The target is a response regulator transcription factor from the Terrabacteria group of bacteria, and the sequence used here may be just one domain of it.

Target sequence: MPCLLRGAAPQPINPGAVTQPEELSPSELRVLRHLPTNLTRPEIARALYVSINTINTHIRNVYSKLGAHDRSSAVQCARELGLLSTRLSGTSPK

The binder is an antibody Fv, with residues numbered sequentially along each chain.

Starting heavy and light chains: VH: EVQLVQSGGGLVKPGGSLRLSCAASGIDIEYYSMSWVRQAPGKGLEWVSVILINGGTYYADSVKGRFTISRDNSKNTLYLQMNSLRAEDTAVYYCARLKLYRGGHLALAYWGQGTLVTVSS VL: DIQMTQSPSSLSASVGDRVTITCRASQSIGSRLNWYQQKPGKAPKLLIYAASSLQSGVPSRFSGSGSETEFTLTISSLHPDDFATYYCQQSLSPTRLTFGQGTKVEIK

The predicted pose of the binder on its target:
């Protein structure tokens, strides 16, 4: 199912989420930009100089804000919303 | 407090050009999608254009090929270059910031004050 | 393109009345629908996003409902400040955002 058509207004996933910021933070955008790569969460944590617990929190928040439930759907949603470059990996010309 | 302050409107003859400006404060526009919306006198709102965070640009069919949306992140300013202007382009032009809500929902949450463009002989 | 059709085009109402405005999409848009209020000479103001979610600072007398193709904005008890024009907007994709024609709410 395309991200853009998962359109029911969701119930909050976390009862405390009413007070959380609604938009992606700069830190969450930075993490999101690594999700299309093949880096694991520990590798992303090392690349960004933060703890694995911080990365797990950011990824959870990114999924919630995008309405995604896994890495591939988060990347799909982010592309549809214009949050990711359209050419993140080089393709060699033939 | 987010503010979008617009300038660059005025009177222009058919076939002419204008560049509209929308200076932002309270946010860095580099991190947000930005849009132009227009309203002809006595008429409804018409979406005109968007520039997405990744730099992608999209236009309504009525302006495609004549209008160009752009931004200068160092000046924190959004632009609309309008070429080959026609009488039907006469409108108040608004810039607006697209806000992303939980669940991937989008809405135009912040608006500039509007600037009038009049295309007349 | 997705066409958005509002009804009625205008209505007259008194302070305290319940007001209902309908918006129809030409294809399913899930809950990707917003409502805006505009007063003469002013920029539009977001009221409701995601069909039913109230924007911060908007009074609770405003509510939205519907999904897919049929949507409703309701003002439970009209205040003098609510005489304005209301627009729905589909926001299915950030690459094309279309408005309804608007509904003018006038004092009776």
């Amino acid at each position: 199912m395309p991200c853009l058509l998962r359109g029911a207004a969701p119930q909050p996933i976390n009862p405390g989420a009413v007070t959380q910021p609604e938009e992606l933070s700069p830190s969450e955008l930075r993490v999101l930009r690594h999700l299309p790569t093949n880096l694991t969460r520990p590798e992303i944590a090392r690349a960004l100089y933060v703890s694995i617990n911080t990365i797990n929190t950011h990824i959870r928040n990114v999924y919630s804000k995008l309405g995604a439930h896994d890495r591939s759907s988060a990347v799909q949603c982010a592309r549809e919303l214009g949050l990711l470059s359209t050419r993140l990996s080089g393709t060699s010309p033939k | 407090e987010v503010q979008l302050v617009q300038s660059g409107g005025g009177l222009v003859k058919p076939g002419g050009s204008l560049r509209l400006s929308c200076a932002a404060s309270g946010i860095d526009i580099e991190y947000y999608s930005m849009s132009w919306v227009r309203q002809a006198p006595g008429k409804g709102l018409e979406w005109v254009s968007v520039i997405l965070i990744n730099g992608g640009t999209y236009y309504a069919d009525s302006v495609k090929g004549r209008f160009t949306i752009s931004r200068d992140n160092s000046k924190n300013t959004l632009y609309l270059q309008m070429n080959s202007l026609r009488a039907e382009d006469t409108a108040v032009y608004y810039c607006a910031r697209l806000k992303l809500y939980r669940g991937g929902h989008l809405a135009l949450a912040y608006w500039g004050q509007g600037t009038l463009v009049t295309v007349s002989s | 393109d997705i066409q958005m059709t509002q009804s009625p085009s205008s209505l007259s109402a008194s302070v305290g009345d319940r007001v209902t405005i309908t918006c129809r999409a030409s294809q399913s848009i899930g809950s990707r629908l917003n409502w805006y209020q505009q007063k003469p000479g002013k920029a539009p103001k977001l009221l409701i996003y995601a069909a039913s979610s109230l924007q911060s600072g908007v009074p609770s007398r405003f509510s939205g409902s519907g999904s897919e193709t049929e949507f409703t904005l309701t003002i439970s008890s009209l205040h003098p400040d609510d005489f304005a024009t209301y627009y729905c907007q589909q926001s299915l994709s950030p690459t094309r955002l279309t408005f309804g024609q608007g509904t003018k709410v006038e004092i009776k």

The site spans helices and loops. It mixes charged target residues, such as Glu22, Glu23 and Lys65, with a leucine-rich stretch from Leu81 to Leu84. All the structures and binding effects described here, however plausible, are computed rather than measured.

## Candidate 1: heavy 100

Heavy Leu100→Phe, in CDR-H3, outperforms the starting design in silico. Both residues make a backbone hydrogen bond to target Glu23, but where leucine rests against target Leu24, phenylalanine reaches Glu23, Lys65, Leu66 and Leu81. The broad ring probably fills this space better, outweighing a lost backbone bond between heavy Gly104 and target Lys65. The mutation is kept.

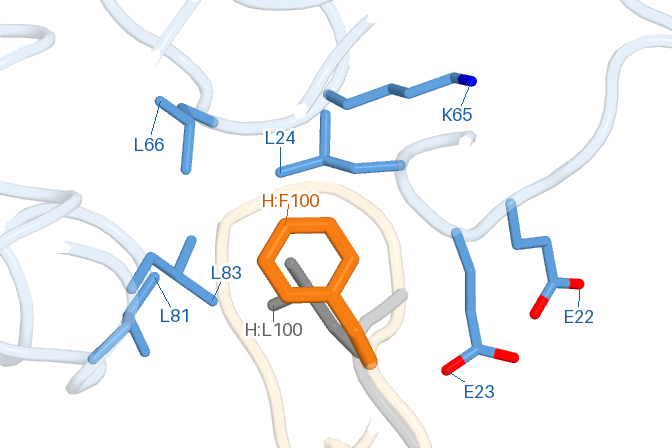
Heavy Leu100→Phe, with the old side chain gray, the new one orange, and target residues including Glu23, Lys65 and Leu81 blue. These views use one predicted model apiece and draw its polar contacts as dashes; the description keeps to bonds found in a majority of the models.

## Candidate 2: heavy 31

With heavy Tyr31→Arg, in CDR-H1, computed binding goes down sharply. Tyrosine lies against target Pro26 and Leu29, whereas arginine only grazes Pro26. Lost nonpolar contact is a likely cause, and a positive charge near target Arg30 may add to the cost. Tyrosine stays.

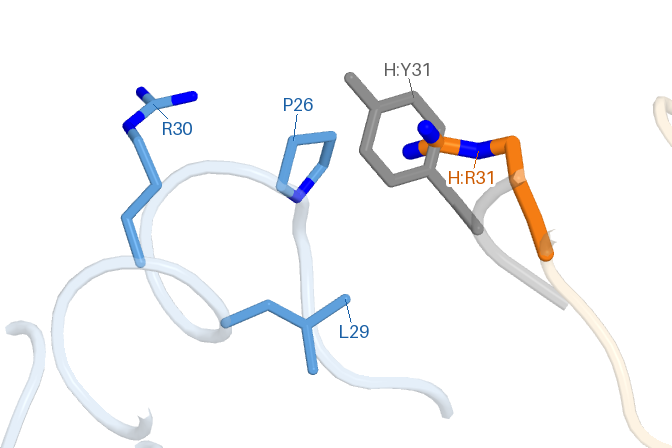
Heavy Tyr31→Arg beside target Pro26, Leu29 and Arg30.

## Candidate 3: heavy 54 and 101, light 53 and 92

Heavy Asn54→Asp + heavy Tyr101→Phe + light Ser53→Tyr + light Leu92→Tyr makes the modelled interaction stronger. Heavy 54 trades hydrogen bonds with target Gly82 and Leu84 for bonds to the backbone and side chain of Ser85, both good partners for a carboxylate. Light Tyr53 gains target Pro21, light 92 moves from target Leu4 and Leu5 to Arg6, and heavy 101 eases away from target Glu22.

The binder also shifts, and heavy Glu30 forms a salt bridge with target Arg33. No single mutation can take the credit, and all four are carried forward.

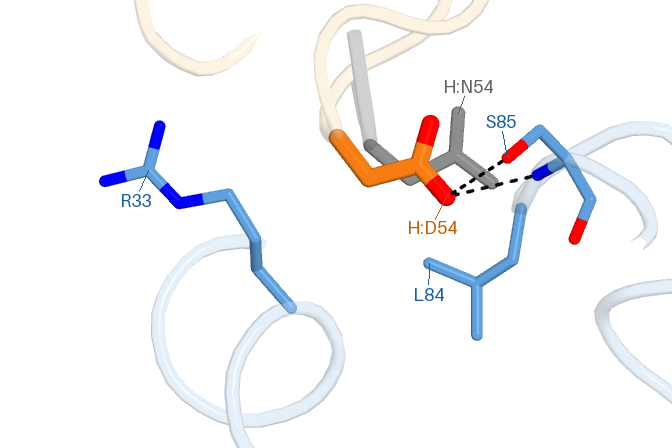
Heavy Asn54→Asp near target Arg33, Leu84 and Ser85, with the old binder overlaid on the new pose.

## Candidate 4: heavy 100

Heavy Phe100→Ile is computed to be highly unfavorable. The backbone bond, now with target Leu24, survives, but the side chain leaves target Gly82 for Leu24 and Leu29 while keeping Leu83. Heavy Tyr32 also loses target Pro26. Since phenylalanine beats both leucine and isoleucine, ring size and shape seem to matter beyond hydrophobicity. It is retained.

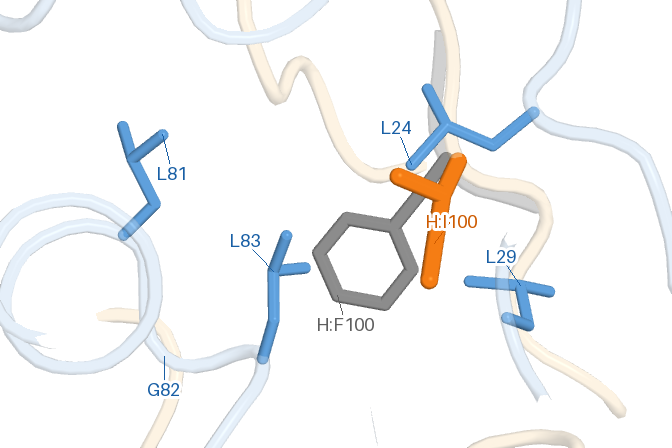
Heavy Phe100→Ile among target Leu24, Leu29, Gly82 and Leu83.

## Candidate 5: light 54 and 56

Light Leu54→Phe + light Ser56→Leu leaves computed binding about the same. The original CDR-L2 residues only brush target Gln20, and their replacements make no lasting contact. The added nonpolar surface apparently has nothing to meet, and neither mutation is kept.

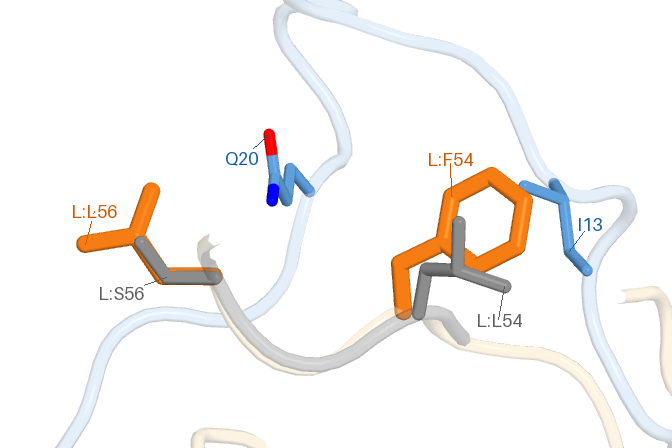
Light Leu54→Phe + light Ser56→Leu, with target Ile13 and Gln20.

## Candidate 6: heavy 30 and 104

Heavy Glu30→Lys + heavy Gly104→Asp greatly underperforms the best design so far in silico. Lysine replaces the salt bridge to target Arg33 with a like charge. Heavy Asp104 sets a carboxylate against nonpolar target Leu81, and heavy Phe100 loses its backbone bond to target Leu24. Either mutation could be responsible, and both are dropped.

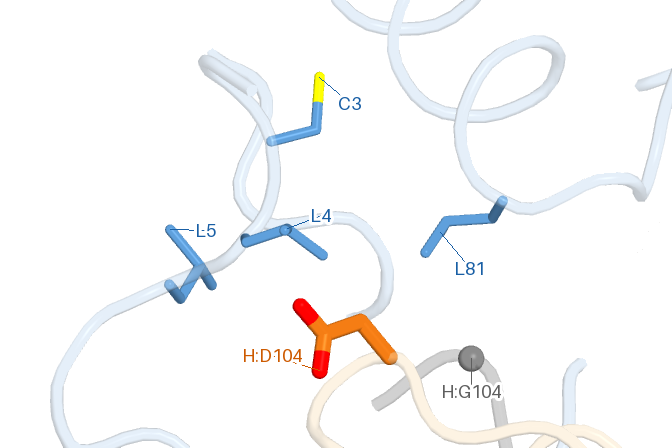
Heavy Gly104→Asp near target Leu4, Leu5 and Leu81.

## Candidate 7: light 53

After light Tyr53→Ile, the modelled interaction is essentially unchanged. Both side chains sit against target Pro21, which suggests that nonpolar contact suffices here without an aromatic ring. Tyrosine remains.

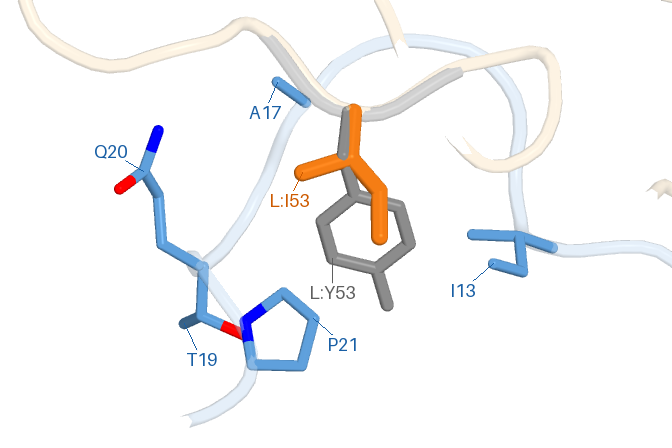
Light Tyr53→Ile near target Gln20 and Pro21, with the old binder overlaid on the new pose.

## Candidate 8: heavy 56

Heavy Gly56→Pro, in CDR-H2, sends computed binding far down. Glycine only skims target Ser85, and the mutant cannot be placed reliably, so contacts do not explain the result. Proline restricts the backbone and might distort the loop carrying heavy Asp54. Glycine stays.

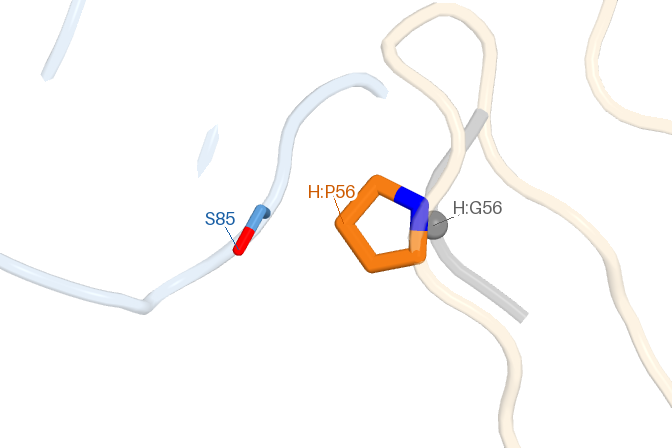
Heavy Gly56→Pro beside target Ser85.

## Candidate 9: heavy 54 and 58

With heavy Asp54→His + heavy Tyr58→His, the modelled interaction gets weaker. Heavy His54 still touches target Leu84 and Ser85 but lacks aspartate's hydrogen bonds. Heavy 58 gives up both target Ser85 and a bond to the Thr86 backbone. The binder shifts, breaking the salt bridge to target Arg33. These lost polar contacts probably explain the decline, and the pair is discarded.

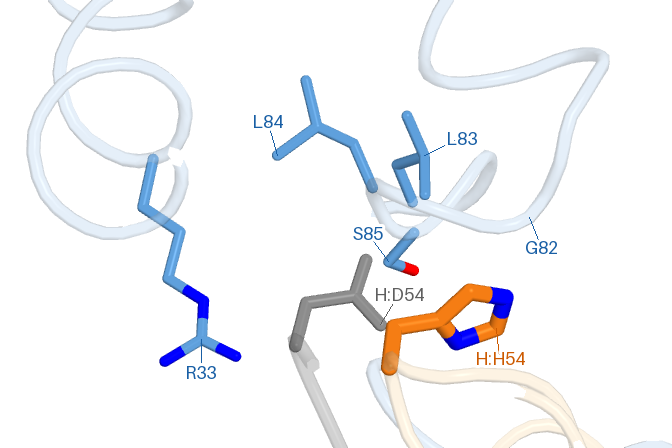
Heavy Asp54→His with target Arg33, Gly82, Leu84 and Ser85.

## Candidate 10: heavy 31, 52 and 101, light 53

Heavy Tyr31→Asp + heavy Leu52→Phe + heavy Phe101→Tyr + light Tyr53→Glu is computed to be strongly unfavorable. Despite its negative charge, heavy Asp31 leaves target Arg30 and Arg33 for Leu29. Heavy Phe52 adds target Gly82, heavy Tyr101 finds no stable partner, and light Glu53 loses target Pro21, plausibly a poor match for a charge. The pose changes, and heavy Phe100 loses its bond to target Leu24. The causes cannot be separated, and none of the four is kept.

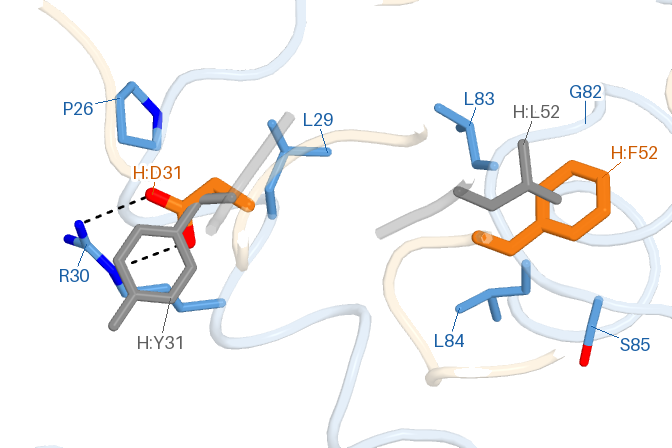
Heavy Leu52→Phe + heavy Tyr31→Asp, with target Leu29, Arg30, Gly82, Leu84 and Ser85.

## Candidate 11: heavy 31 and 99

With heavy Tyr31→Ser + heavy Lys99→Arg, computed binding goes up. Where tyrosine leans on target Arg30 and Arg33, the small serine makes a hydrogen bond to Arg30. Heavy Arg99 adds a salt bridge to the existing contact with target Glu23, its guanidinium group being well shaped to pair with a carboxylate. Heavy Phe101 also settles against that glutamate. The gain could come from either mutation or both, and both are carried forward.

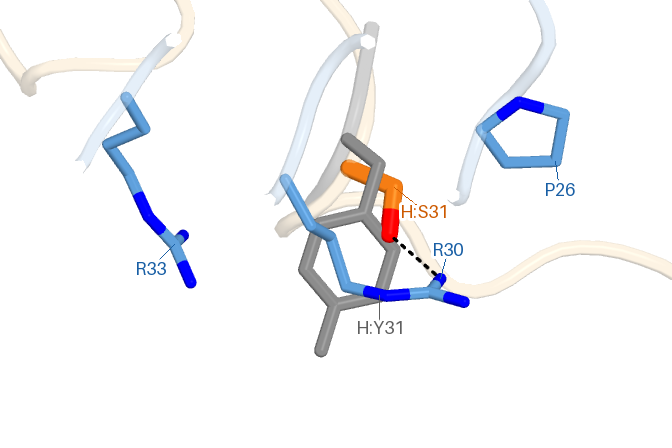
Heavy Tyr31→Ser beside target Pro26, Arg30 and Arg33.

## Candidate 12: heavy 53, 57 and 101, light 92

Heavy Ile53→Arg + heavy Thr57→Ile + heavy Phe101→Lys + light Tyr92→Phe underperforms by a wide margin in silico. No dependable pose emerges, so only the old contacts offer clues. Heavy Ile53 nestles among target Leu29, Leu32, Arg33 and Leu84, where arginine would probably bury a charge beside a like one. Heavy Phe101 and light Tyr92 also touch the target, so the blame is uncertain. The set is dropped.

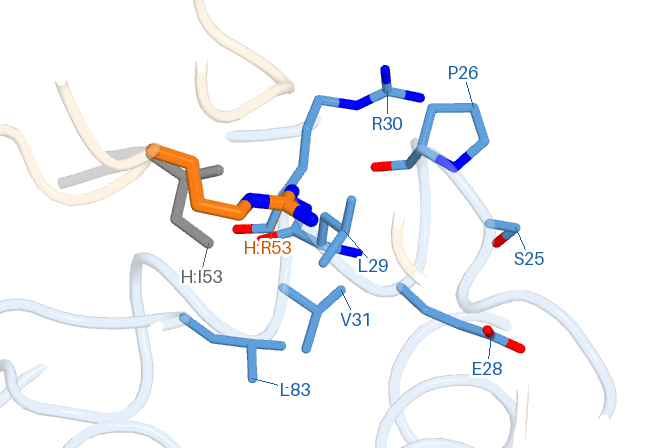
Heavy Ile53→Arg near target Leu29, Arg30 and Leu83, with the variant overlaid on the earlier pose.

## Candidate 13: heavy 54 and 100

Heavy Asp54→Leu + heavy Phe100→Gln makes the modelled interaction much weaker, and the binder's placement becomes uncertain. Leucine's side chain cannot reproduce the hydrogen bonds to target Ser85, and polar glutamine removes the ring lying against target Gly82 and Leu83. Either loss might suffice, and neither mutation is adopted.

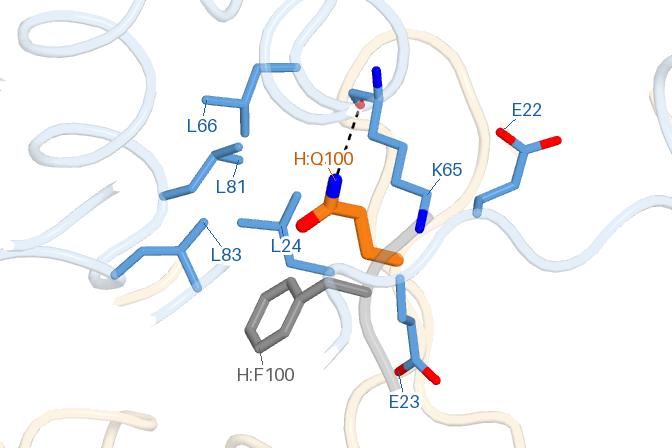
Heavy Phe100→Gln with target Glu23, Leu24, Lys65 and Leu83.

## Candidate 14: heavy 56 and 105, light 50 and 94

For heavy Gly56→Ser + heavy His105→Phe + light Ala50→Tyr + light Pro94→Asp, computed binding goes down steeply. Of the original residues, only light Pro94 makes firm contact, with target Leu81 and Gly82. A carboxylate may suit that nonpolar patch poorly, but without a trustworthy pose this is conjecture. All four are set aside.

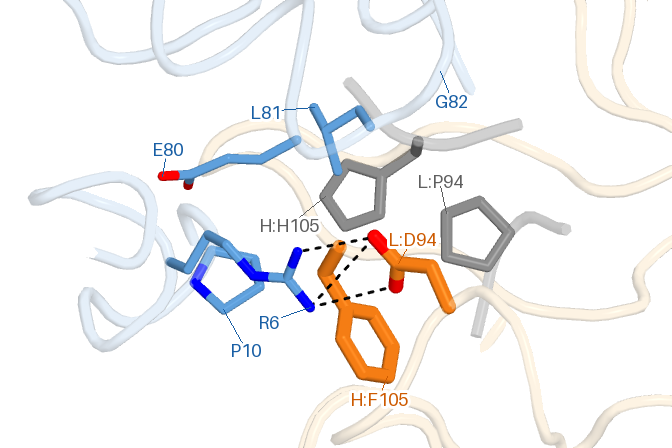
Light Pro94→Asp + heavy His105→Phe, with target Arg6, Pro10, Glu80 and Leu81.

## Candidate 15: heavy 54 and light 49

Heavy Asp54→Asn + light Tyr49→Phe is computed to be very unfavorable. Asparagine abandons target Ser85 and resumes its bonds with Gly82 and Leu84, while light 49, a framework position, loses target Pro21. The binder shifts and forfeits its bonds to target Arg30 and Arg33. This suggests that aspartate helps set the pose, though the light mutation may contribute. Neither is kept.

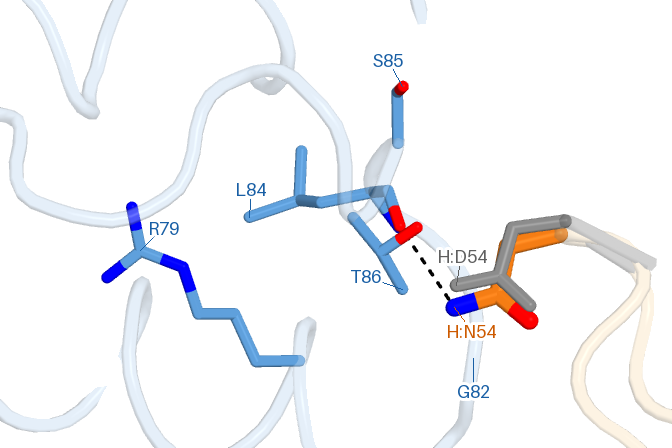
Heavy Asp54→Asn near target Gly82, Leu84 and Ser85, with the old binder overlaid on the new pose.

## What the target wants

The best design overall is candidate 11, which far outperforms the start in silico and has a confidently predicted interface. It carries heavy Tyr31→Ser + Asn54→Asp + Lys99→Arg + Leu100→Phe + Tyr101→Phe, and light Ser53→Tyr + Leu92→Tyr.

Final sequences: VH: EVQLVQSGGGLVKPGGSLRLSCAASGIDIESYSMSWVRQAPGKGLEWVSVILIDGGTYYADSVKGRFTISRDNSKNTLYLQMNSLRAEDTAVYYCARLRFFRGGHLALAYWGQGTLVTVSS VL: DIQMTQSPSSLSASVGDRVTITCRASQSIGSRLNWYQQKPGKAPKLLIYAASYLQSGVPSRFSGSGSETEFTLTISSLHPDDFATYYCQQSYSPTRLTFGQGTKVEIK

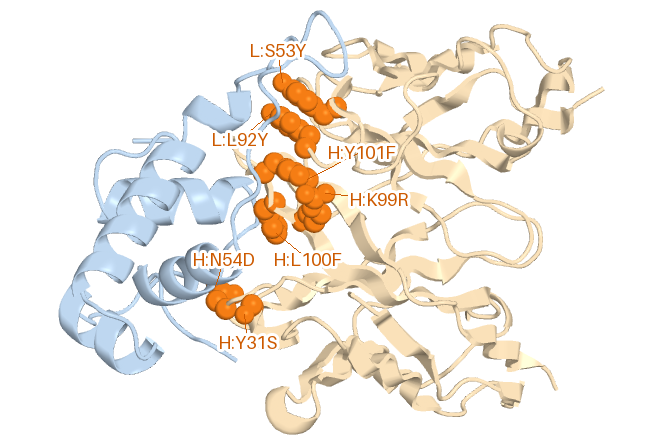
The final complex, with the target pale blue, the binder pale orange, and side chains that differ from the start as orange spheres.

The predictions favor a nonpolar center: an aromatic ring at heavy 100, the best isolated preference, with heavy Ile53 and light Pro94 against the target's leucines. Around it they favor matched polar partners, although this evidence comes from combined mutations. Heavy Glu30 pairs with target Arg33, heavy Ser31 with target Arg30, and heavy Asp54 and Tyr58 with target Ser85 and Thr86. Heavy Arg99, alongside the unchanged Arg97 and Arg102, meets the acidic target pair Glu22 and Glu23. Light Tyr49 and either tyrosine or isoleucine at light 53 cover target Pro21, while light Tyr92 meets target Arg6.

The predictions disfavor leucine or isoleucine at heavy 100, arginine at heavy 31 and proline at heavy 56. Less directly, they argue against replacing heavy Asp54, placing positive charge beside target Arg33, or pushing charged side chains into the nonpolar contacts.